# An antibody Fv against a bacterial heavy-metal-associated domain

The starting design is an antibody Fv set against one helix and the neighboring strands of a bacterial heavy-metal-associated domain-containing protein. Every structure and binding outcome here is a computational estimate, and none has been measured.

Target: MKENNISRYAEKKENALMETVVLKVSGMETEKDPKKVRRAAKQFEGVSKVTVNQETGEVEVGFEPPATLNVIKLAIEEEGFTVSE

Starting design: VH: EVQLQESGPSLVKPSQTLSLTCSVTGDSVTSGYWSWIRKFPGNKLEYMGYINRKGKAKYHPSLKSRISITRDTSKNQYYLQLNSVTTEDTATYYCASVDAFVWGAGTTVTVSS VL: DIVLTQSPATLSVTPGDSVSLSCRASQSISRFLHWYQQKSHESPRLLIKYASESASGIPSRFSGSGSGTDFTLSINSVETEDFGMYFCQQDFYGPVTFGGGTKLEIK

Modelled complex:
């Protein structure tokens, strides 16, 4: 019997809508700042991954609807950090 | 369901201040990021600026000297003030979520003597 | 600021035609390009987000493609209700910017 391809196909479509972006975030000066950035980015429904490299300022964010890139950036800036790109 | 509705005058004289109100329903003005966008005659759109959840605003650089975006949390409203208007500010003004995925109905403002 | 250049400025078609609208960004914005429809006396309606993701309730005849700097909105078999203005918008770089629009009108 063939496996249920509908379930696999639906999963592929959902993952194809996922966006991954690396943001450049400056102003993370204390040991607590990466957690603030991660918390700010993860607060939105649809954000699935946030990885912060404090040394480089690189913040990798995985997200899909209803999360949007713009509100993720704004939430990080709202915490006092600077986001480029 | 978030809904946005603009209100304010339809006619403003040159050199005066244009003041508009956006009423937010279905969400708190302090829980979202809210923007003002305008459409000029000829259909050009301009993103004017936004206000964040802490009440701090950011503006398009071309408008920074004469724009103010503020809010009143008790009324669940946010506001646009545009100083020293000219006929070039004649446009339809929209409030919108910051991602521009949710829009108000728009209000047309004519700047004329 | 990121400049979005839409072409053509006006596209005259007969219902049933299939059309493509172009949006070109002045530098790479990845897939962070969104398409809107605006009919007379209405607010803009989101059609496509993130270059190719259909917004809720949008007919399947609308589709989007592209990434980086070149993006296309396709309308397969234009219907009479589709005439109006179409805008692209980016939010990859601040400030948010819009294209100049393409007017889709009846031939």
């Amino acid at each position: 019997m063939k496996e249920n391809n509908i379930s696999r196909y639906a999963e592929k479509k959902e993952n194809a809508l996922m966006e991954t972006v690396v943001l450049k975030v400056s102003g993370m000066e204390t040991e607590k700042d990466p957690k603030k950035v991660r918390r700010a980015a993860k607060q939105f429904e649809g954000v699935s991954k946030v990885t912060v490299n404090q040394e480089t300022g690189e913040v990798e964010v995985g997200f899909e609807p209803p999360a949007t890139l713009n509100v993720i950036k704004l939430a990080i800036e709202e915490e006092g950090f600077t986001v480029s790109e | 369901e978030v809904q946005l509705q603009e209100s304010g005058p339809s006619l403003v004289k040159p050199s005066q201040t244009l003041s508009l109100t956006c009423s937010v329903t279905g969400d708190s003005v302090t829980s979202g990021y809210w923007s003002w966008i305008r459409k000029f005659p000829g259909n050009k759109l301009e993103y004017m600026g936004y206000i964040n959840r802490k009440g701090k605003a950011k503006y398009h650089p071309s408008l920074k000297s004469r724009i103010s975006i503020t809010r009143d949390t008790s009324k669940n409203q946010y506001y646009l003030q545009l100083n020293s208007v000219t006929t070039e500010d004649t446009a339809t003004y929209y409030c919108a979520s910051v991602d521009a995925f949710v829009w108000g109905a728009g209000t047309t403002v004519t700047v004329s003597s | 600021d990121i400049v979005l250049t839409q072409s053509p400025a006006t596209l005259s078609v007969t219902p049933g035609d299939s059309v493509s609208l172009s949006c070109r960004a002045s530098q790479s914005i990845s897939r962070f390009l969104h398409w809107y429809q605006q009919k007379s006396h209405e607010s803009p309606r989101l059609l496509i987000k993130y270059a190719s993701e259909s917004a809720s309730g949008i007919p399947s005849r609308f589709s989007g493609s592209g990434s980086g700097t070149d993006f296309t909105l396709s309308i397969n078999s234009v219907e009479t209700e589709d005439f109006g203005m179409y805008f692209c918008q980016q939010d990859f770089y601040g400030p948010v910017t819009f294209g100049g629009g393409t007017k889709l009108e009846i031939k």

Numbering is sequential along each chain. Binder residues are marked VH or VL, and unmarked residues are the target's.

VH covers the helix: VH Tyr33, VH Tyr50 and VH Val98 pack against Leu74, while VH Tyr33 and residues 52 to 54 of CDR-H2 surround Glu78. On the strands, VL Phe32 meets Glu19 and Phe63. VL Phe92 rests on Leu69, and VL Tyr93 on Glu85. Each mutant is compared with the working design, the best so far.

## VH Arg53 to His and VH Lys54 to Tyr

Modeled together, these mutations appear to impair binding severely. Both original residues hydrogen-bond to Glu78, and the arginine also forms a salt bridge there and bonds to Gln43. No reliable pose emerges, plausibly because positive charge is withdrawn from an acidic helix end.

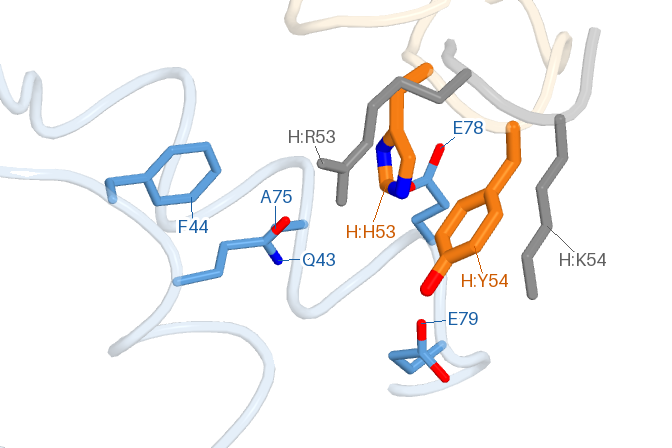
VH Arg53 to His and VH Lys54 to Tyr near Gln43, Glu78 and Glu79, with old side chains gray, new ones orange and target residues blue. Throughout, dashed lines are the polar contacts of just the one model drawn; the description keeps to bonds found in a majority of the models.

## VH Tyr33 to Glu and VH Tyr50 to Gln

Against the working design, this mutant's predicted hold is far looser. Both rings covered Leu74, and the model cannot place their replacements with confidence. Polar side chains probably shield the leucine poorly, and VH Glu33 could repel Glu78.

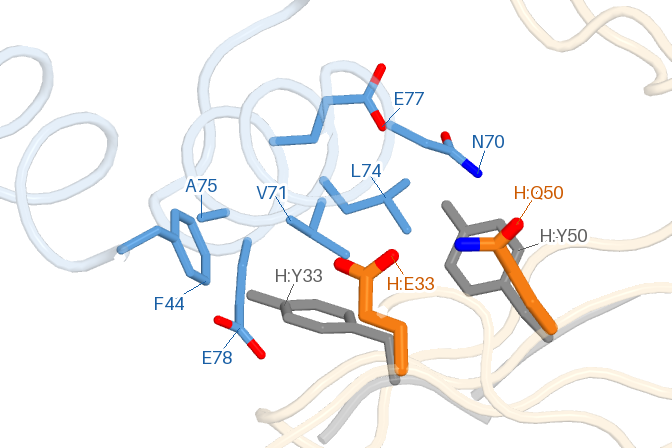
VH Tyr33 to Glu and VH Tyr50 to Gln near Leu74 and Glu78.

## VH Tyr50 to Phe and VL Tyr50 to Leu

From what the model says, this pair likely diminishes binding greatly. VH Tyr50 packs against Leu74, while VL Tyr50 only grazes Ala67 and Thr68. Those contacts do not explain why the pose becomes uncertain.

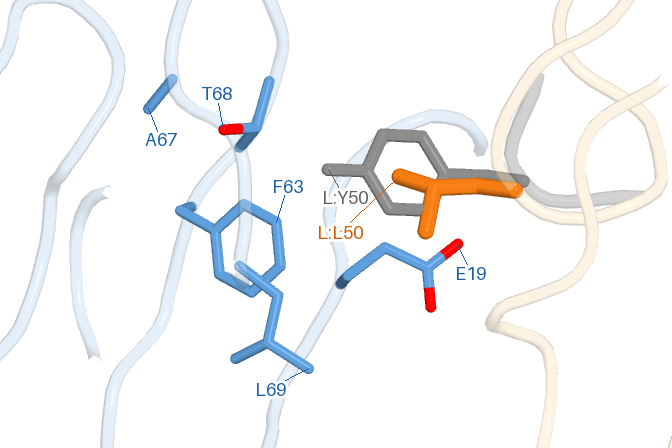
VL Tyr50 to Leu near Ala67 and Thr68.

## VH Val98 to Leu, VH Asp99 to Asn and VL Phe32 to Asp

This modeled trio appears to weaken binding sharply, leaving no dependable pose. It enlarges VH Val98 against Leu74 and trades the VL ring on Glu19 and Phe63 for an acid; VH Asp99 had no steady contact. The effects cannot be separated.

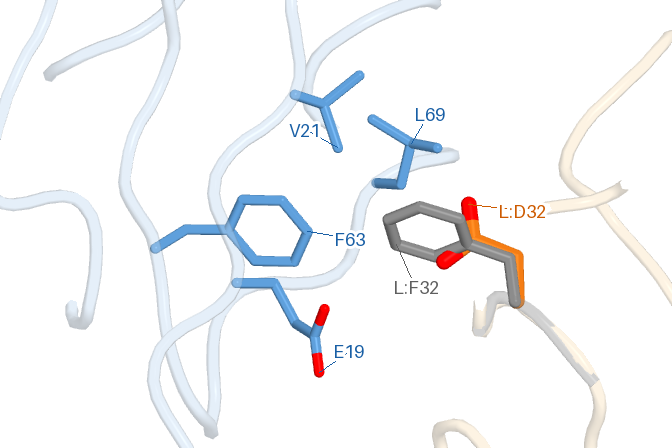
VL Phe32 to Asp near Glu19 and Phe63.

## VH Tyr33 to Pro

With VH Tyr33 to Pro, the predicted grip is much looser than the working design's. The tyrosine's contacts with Leu74 and Glu78 give way to an unsettled pose. Proline probably lacks the reach and may distort CDR-H1.

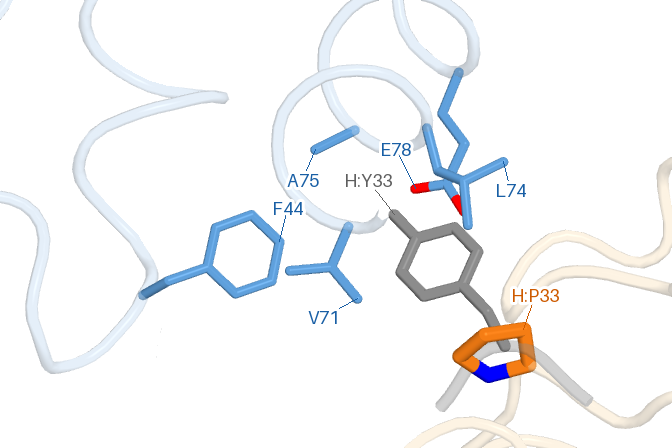
VH Tyr33 to Pro near Leu74 and Glu78.

## VH Tyr33 to Phe

The model suggests that VH Tyr33 to Phe enhances binding, and this becomes the working design. The ring still packs against Leu74 and Glu78 but gives up its hydrogen bond, while VH Lys54 gains a salt bridge to Glu79. The ring, rather than the hydroxyl, seems to be what matters.

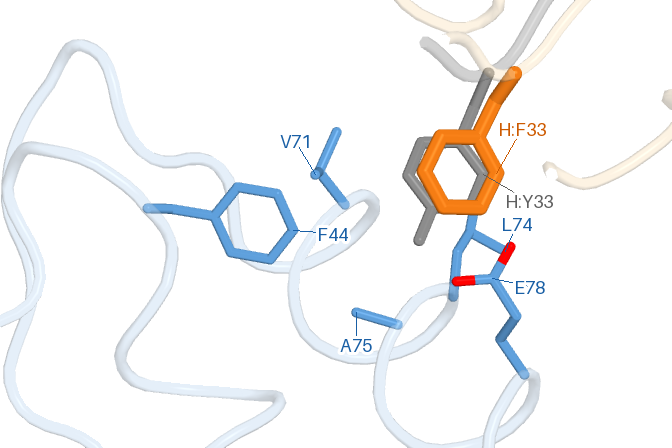
VH Tyr33 to Phe near Val71, Leu74 and Glu78.

## VL Glu53 to Trp

As modeled, VL Glu53 to Trp leaves binding about the same and is not kept. The glutamate had no steady partner, whereas tryptophan reaches Pro65. VL Tyr50 also settles on Thr68 and VL Phe92 gains a backbone hydrogen bond to Lys73, without evident benefit.

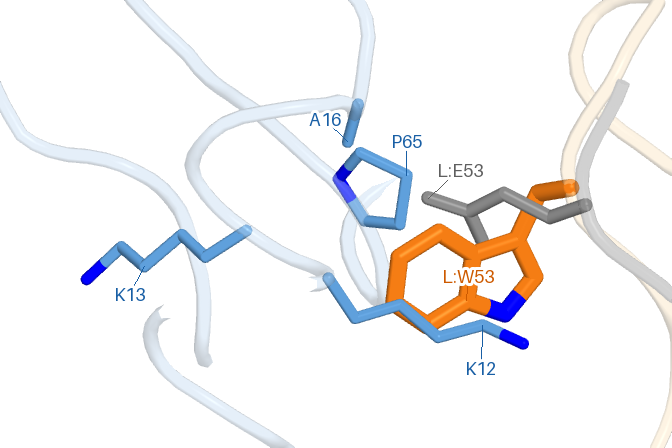
VL Glu53 to Trp near Ala16 and Pro65.

## VL Ser30 to Ala and VL Tyr93 to Trp

Judged against the working design, this pair has a firmer predicted hold, and both mutations carry forward. Alanine stays against Glu19 without serine's hydrogen bond. Tryptophan keeps tyrosine's contacts with Leu69 and Glu85 and adds Leu23 and Lys73. Its broader ring may explain the gain, though neither mutation is tested alone.

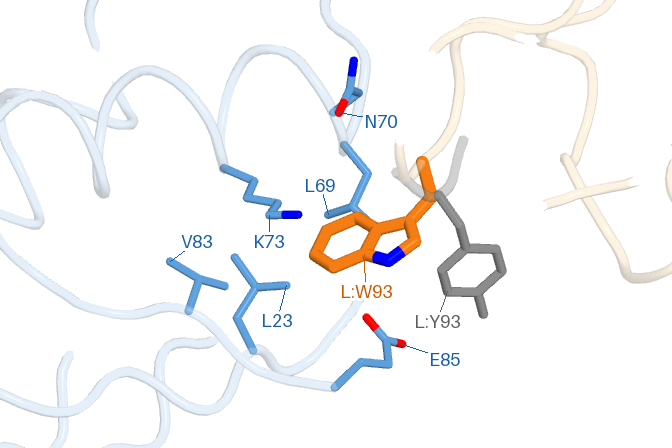
VL Tyr93 to Trp near Leu23, Leu69, Lys73 and Glu85.

## VH Asn52 to Leu, VL Phe32 to Asp and VL Glu53 to Trp

According to the model, these mutations likely enhance binding greatly, and all three join the working design. The pose shifts. VH Leu52 keeps the asparagine's contact with Glu78 and adds hydrophobic Leu74. VL Asp32 gives up the ring's packing on Phe63, Pro65 and Ala67, stays on Thr68 and hydrogen-bonds to the Leu69 backbone. VL Trp53 lies against Pro65 and Pro66.

Elsewhere, VH Tyr50 bonds to Asn70, VL Tyr50 bonds to the Pro66 backbone and VL Arg31 reaches Pro65, while VH Lys54 stops packing on Glu78. Both VL mutations appeared earlier without benefit, so their value may depend on this combination and pose.

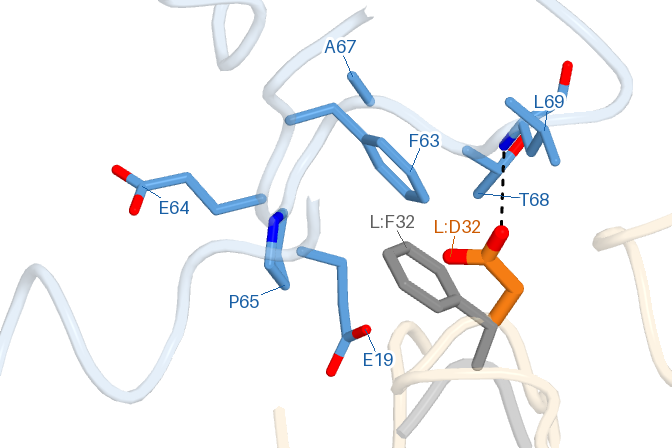
VL Phe32 to Asp near Phe63, Thr68 and Leu69.

## VL Trp53 to Leu and VL Val96 to His

In the model, this pair appears to impair binding heavily, and no trustworthy pose results. Leucine may cover Pro65 and Pro66 less well than a flat ring, or histidine may crowd Asn70, which the valine just brushed.

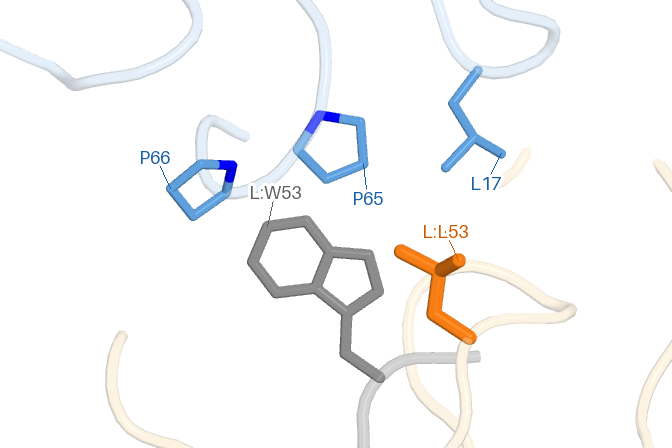
VL Trp53 to Leu near Pro65 and Pro66.

## VL Phe92 to Glu

VL Phe92 to Glu gives a far looser predicted hold than the working design. The ring sat among Val21, Phe63 and Leu69, with its backbone bonded to that of Asn70. The mutant finds no convincing pose, probably because this hydrophobic patch tolerates charge poorly.

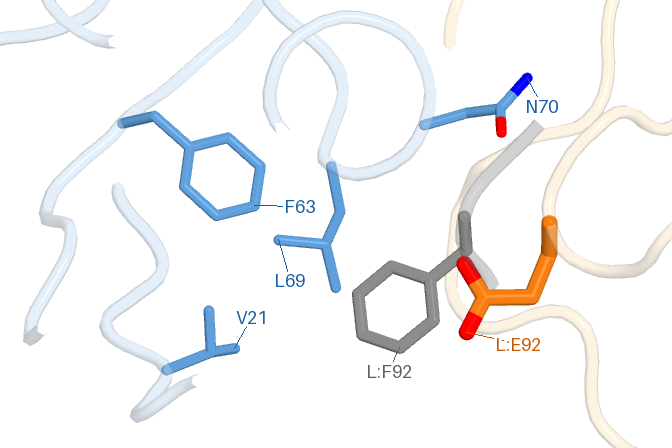
VL Phe92 to Glu near Val21, Phe63 and Leu69.

## VL Ala30 to Leu, VL Asp32 to Glu and VL Tyr50 to Arg

The model indicates that this trio likely diminishes binding. The pose shifts, and VL Leu30 meets Val21 instead of Glu19. VL Glu32 loses the bond to the Leu69 backbone and brings like charge close to Glu19. VL Arg50 forms a salt bridge with Glu19 but leaves the prolines, and the bond from VH Tyr50 to Asn70 disappears. The new bridge apparently does not repay these losses.

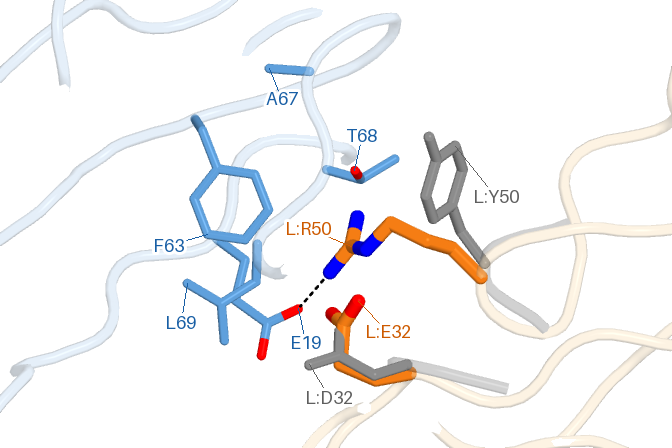
VL Tyr50 to Arg and VL Asp32 to Glu near Glu19, Thr68 and Leu69.

## VH Lys58 to Arg

When modeled, VH Lys58 to Arg appears to impair binding severely. Arginine keeps the salt bridge to Glu77 and adds packing, and VH gains other contacts. However, VL Asp91 and VL Phe92 lose hydrogen bonds to Asn70, and VL Trp93 leaves Leu23. The bulkier group may tilt the Fv away from these VL anchors.

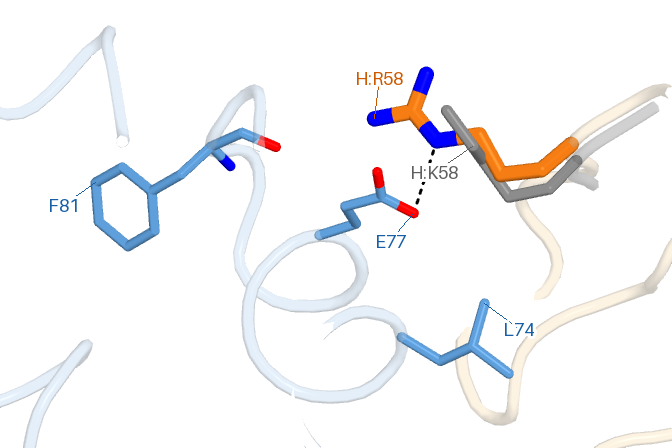
VH Lys58 to Arg near Leu74 and Glu77.

## VH Leu52 to Gln

Next to the working design, VH Leu52 to Gln has a much looser predicted grip and no well-defined pose. Leucine packed against Leu74 and Glu78, and a polar amide, like the original asparagine, probably suits that spot less well.

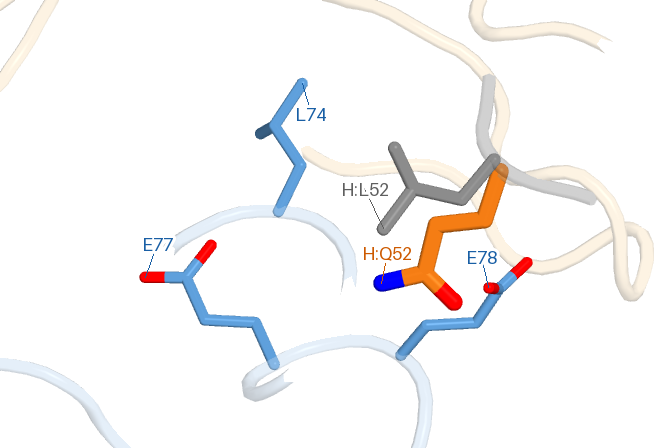
VH Leu52 to Gln near Leu74 and Glu78.

## VH Lys56 to Val and VL Asp91 to Gln

By the model's account, this pair likely diminishes binding greatly. Valine loses the lysine's hydrogen bond to the Glu77 backbone. Glutamine only skims Thr68 and Asn70, where aspartate bonded to both, and neighboring VL contacts with Pro65, Pro66 and Leu69 lapse too. The short acid may help position VL, though either mutation could be responsible.

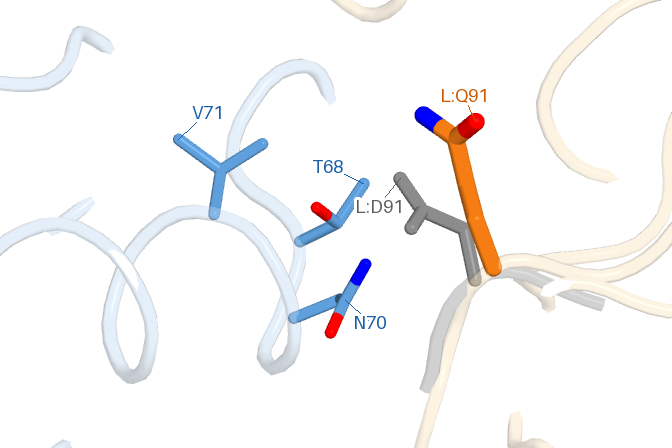
VL Asp91 to Gln near Thr68 and Asn70.

## VH Phe33 to Met, VH Arg53 to Gly and VL Tyr50 to Phe

Modeled as a set, these mutations appear to weaken binding drastically, leaving the pose unresolved. They remove the ring over Val71, Leu74, Ala75 and Glu78, the salt bridge to Glu78 and the hydroxyl presumably bonded to the Pro66 backbone. Any of these could matter.

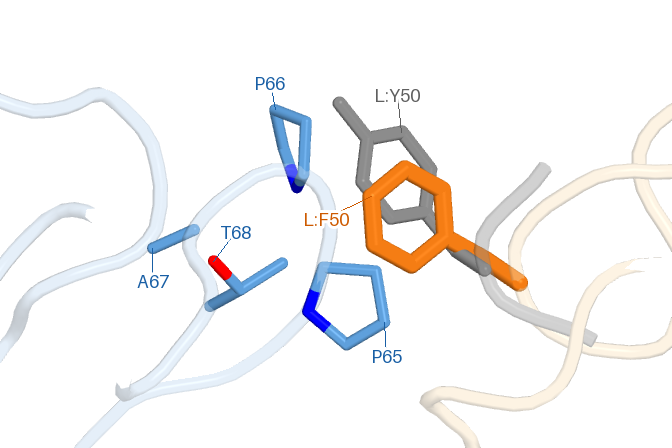
VL Tyr50 to Phe near Pro65, Pro66 and Thr68.

## VH Val29 to Ile, VH Phe33 to Tyr and VL Trp53 to Glu

Compared with the working design, this mutant's predicted hold is far looser, with no credible pose. VH Val29 had no steady contact. The other mutations restore starting residues, returning a hydroxyl to the helix face and removing the ring from Pro65 and Pro66. Either reversal may now be costly, but neither is isolated.

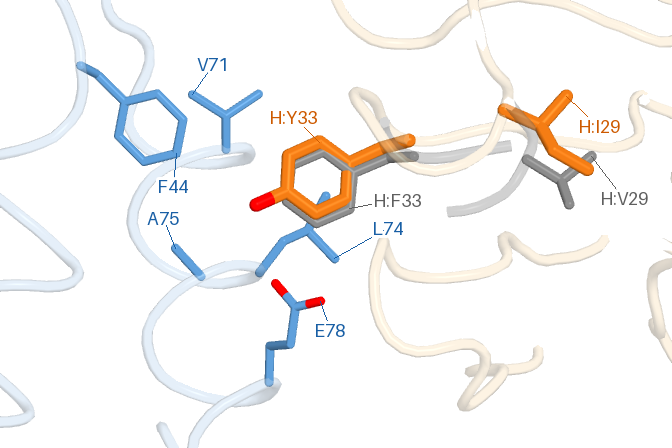
VH Phe33 to Tyr and VH Val29 to Ile near Val71, Leu74 and Glu78.

## The final design and what the target favors

The best design carries VH Tyr33 to Phe, VH Asn52 to Leu, VL Ser30 to Ala, VL Phe32 to Asp, VL Glu53 to Trp and VL Tyr93 to Trp. It is predicted to bind far better than the start, with a confidently modeled interface.

Final design: VH: EVQLQESGPSLVKPSQTLSLTCSVTGDSVTSGFWSWIRKFPGNKLEYMGYILRKGKAKYHPSLKSRISITRDTSKNQYYLQLNSVTTEDTATYYCASVDAFVWGAGTTVTVSS VL: DIVLTQSPATLSVTPGDSVSLSCRASQSIARDLHWYQQKSHESPRLLIKYASWSASGIPSRFSGSGSGTDFTLSINSVETEDFGMYFCQQDFWGPVTFGGGTKLEIK

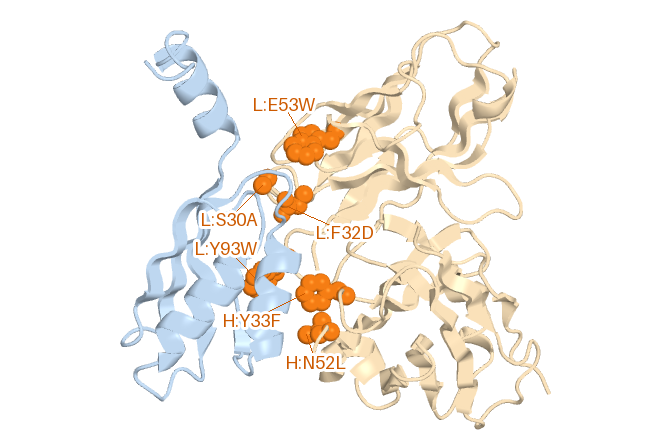
The whole final complex, with the target pale blue, the binder pale orange and side chains that differ from the start as orange spheres.

The predictions favor nonpolar cover for Leu74 from VH Phe33 and VH Leu52, with VH Tyr50 alongside bonding to Asn70. Around it, VH Arg53, VH Lys54 and VH Lys58 answer the acidic Glu78, Glu79 and Glu77.

VL does best with aromatic side chains: VL Phe92 on Val21, Phe63 and Leu69, VL Trp93 between Leu23 and Glu85, and VL Tyr50 and VL Trp53 on the prolines. The short acids VL Asp32 and VL Asp91 supply hydrogen bonds from Thr68 to Asn70. Many of these preferences rest on combined mutations and remain tentative.

The predictions disfavor proline at VH 33, glutamine at VH 52, glutamate at VL 92 and even the conservative arginine at VH 58. Mutants that strip positive charge from CDR-H2 or lengthen either VL aspartate also fare poorly, and added contacts seem of little use when they cost VL its bonds to Asn70.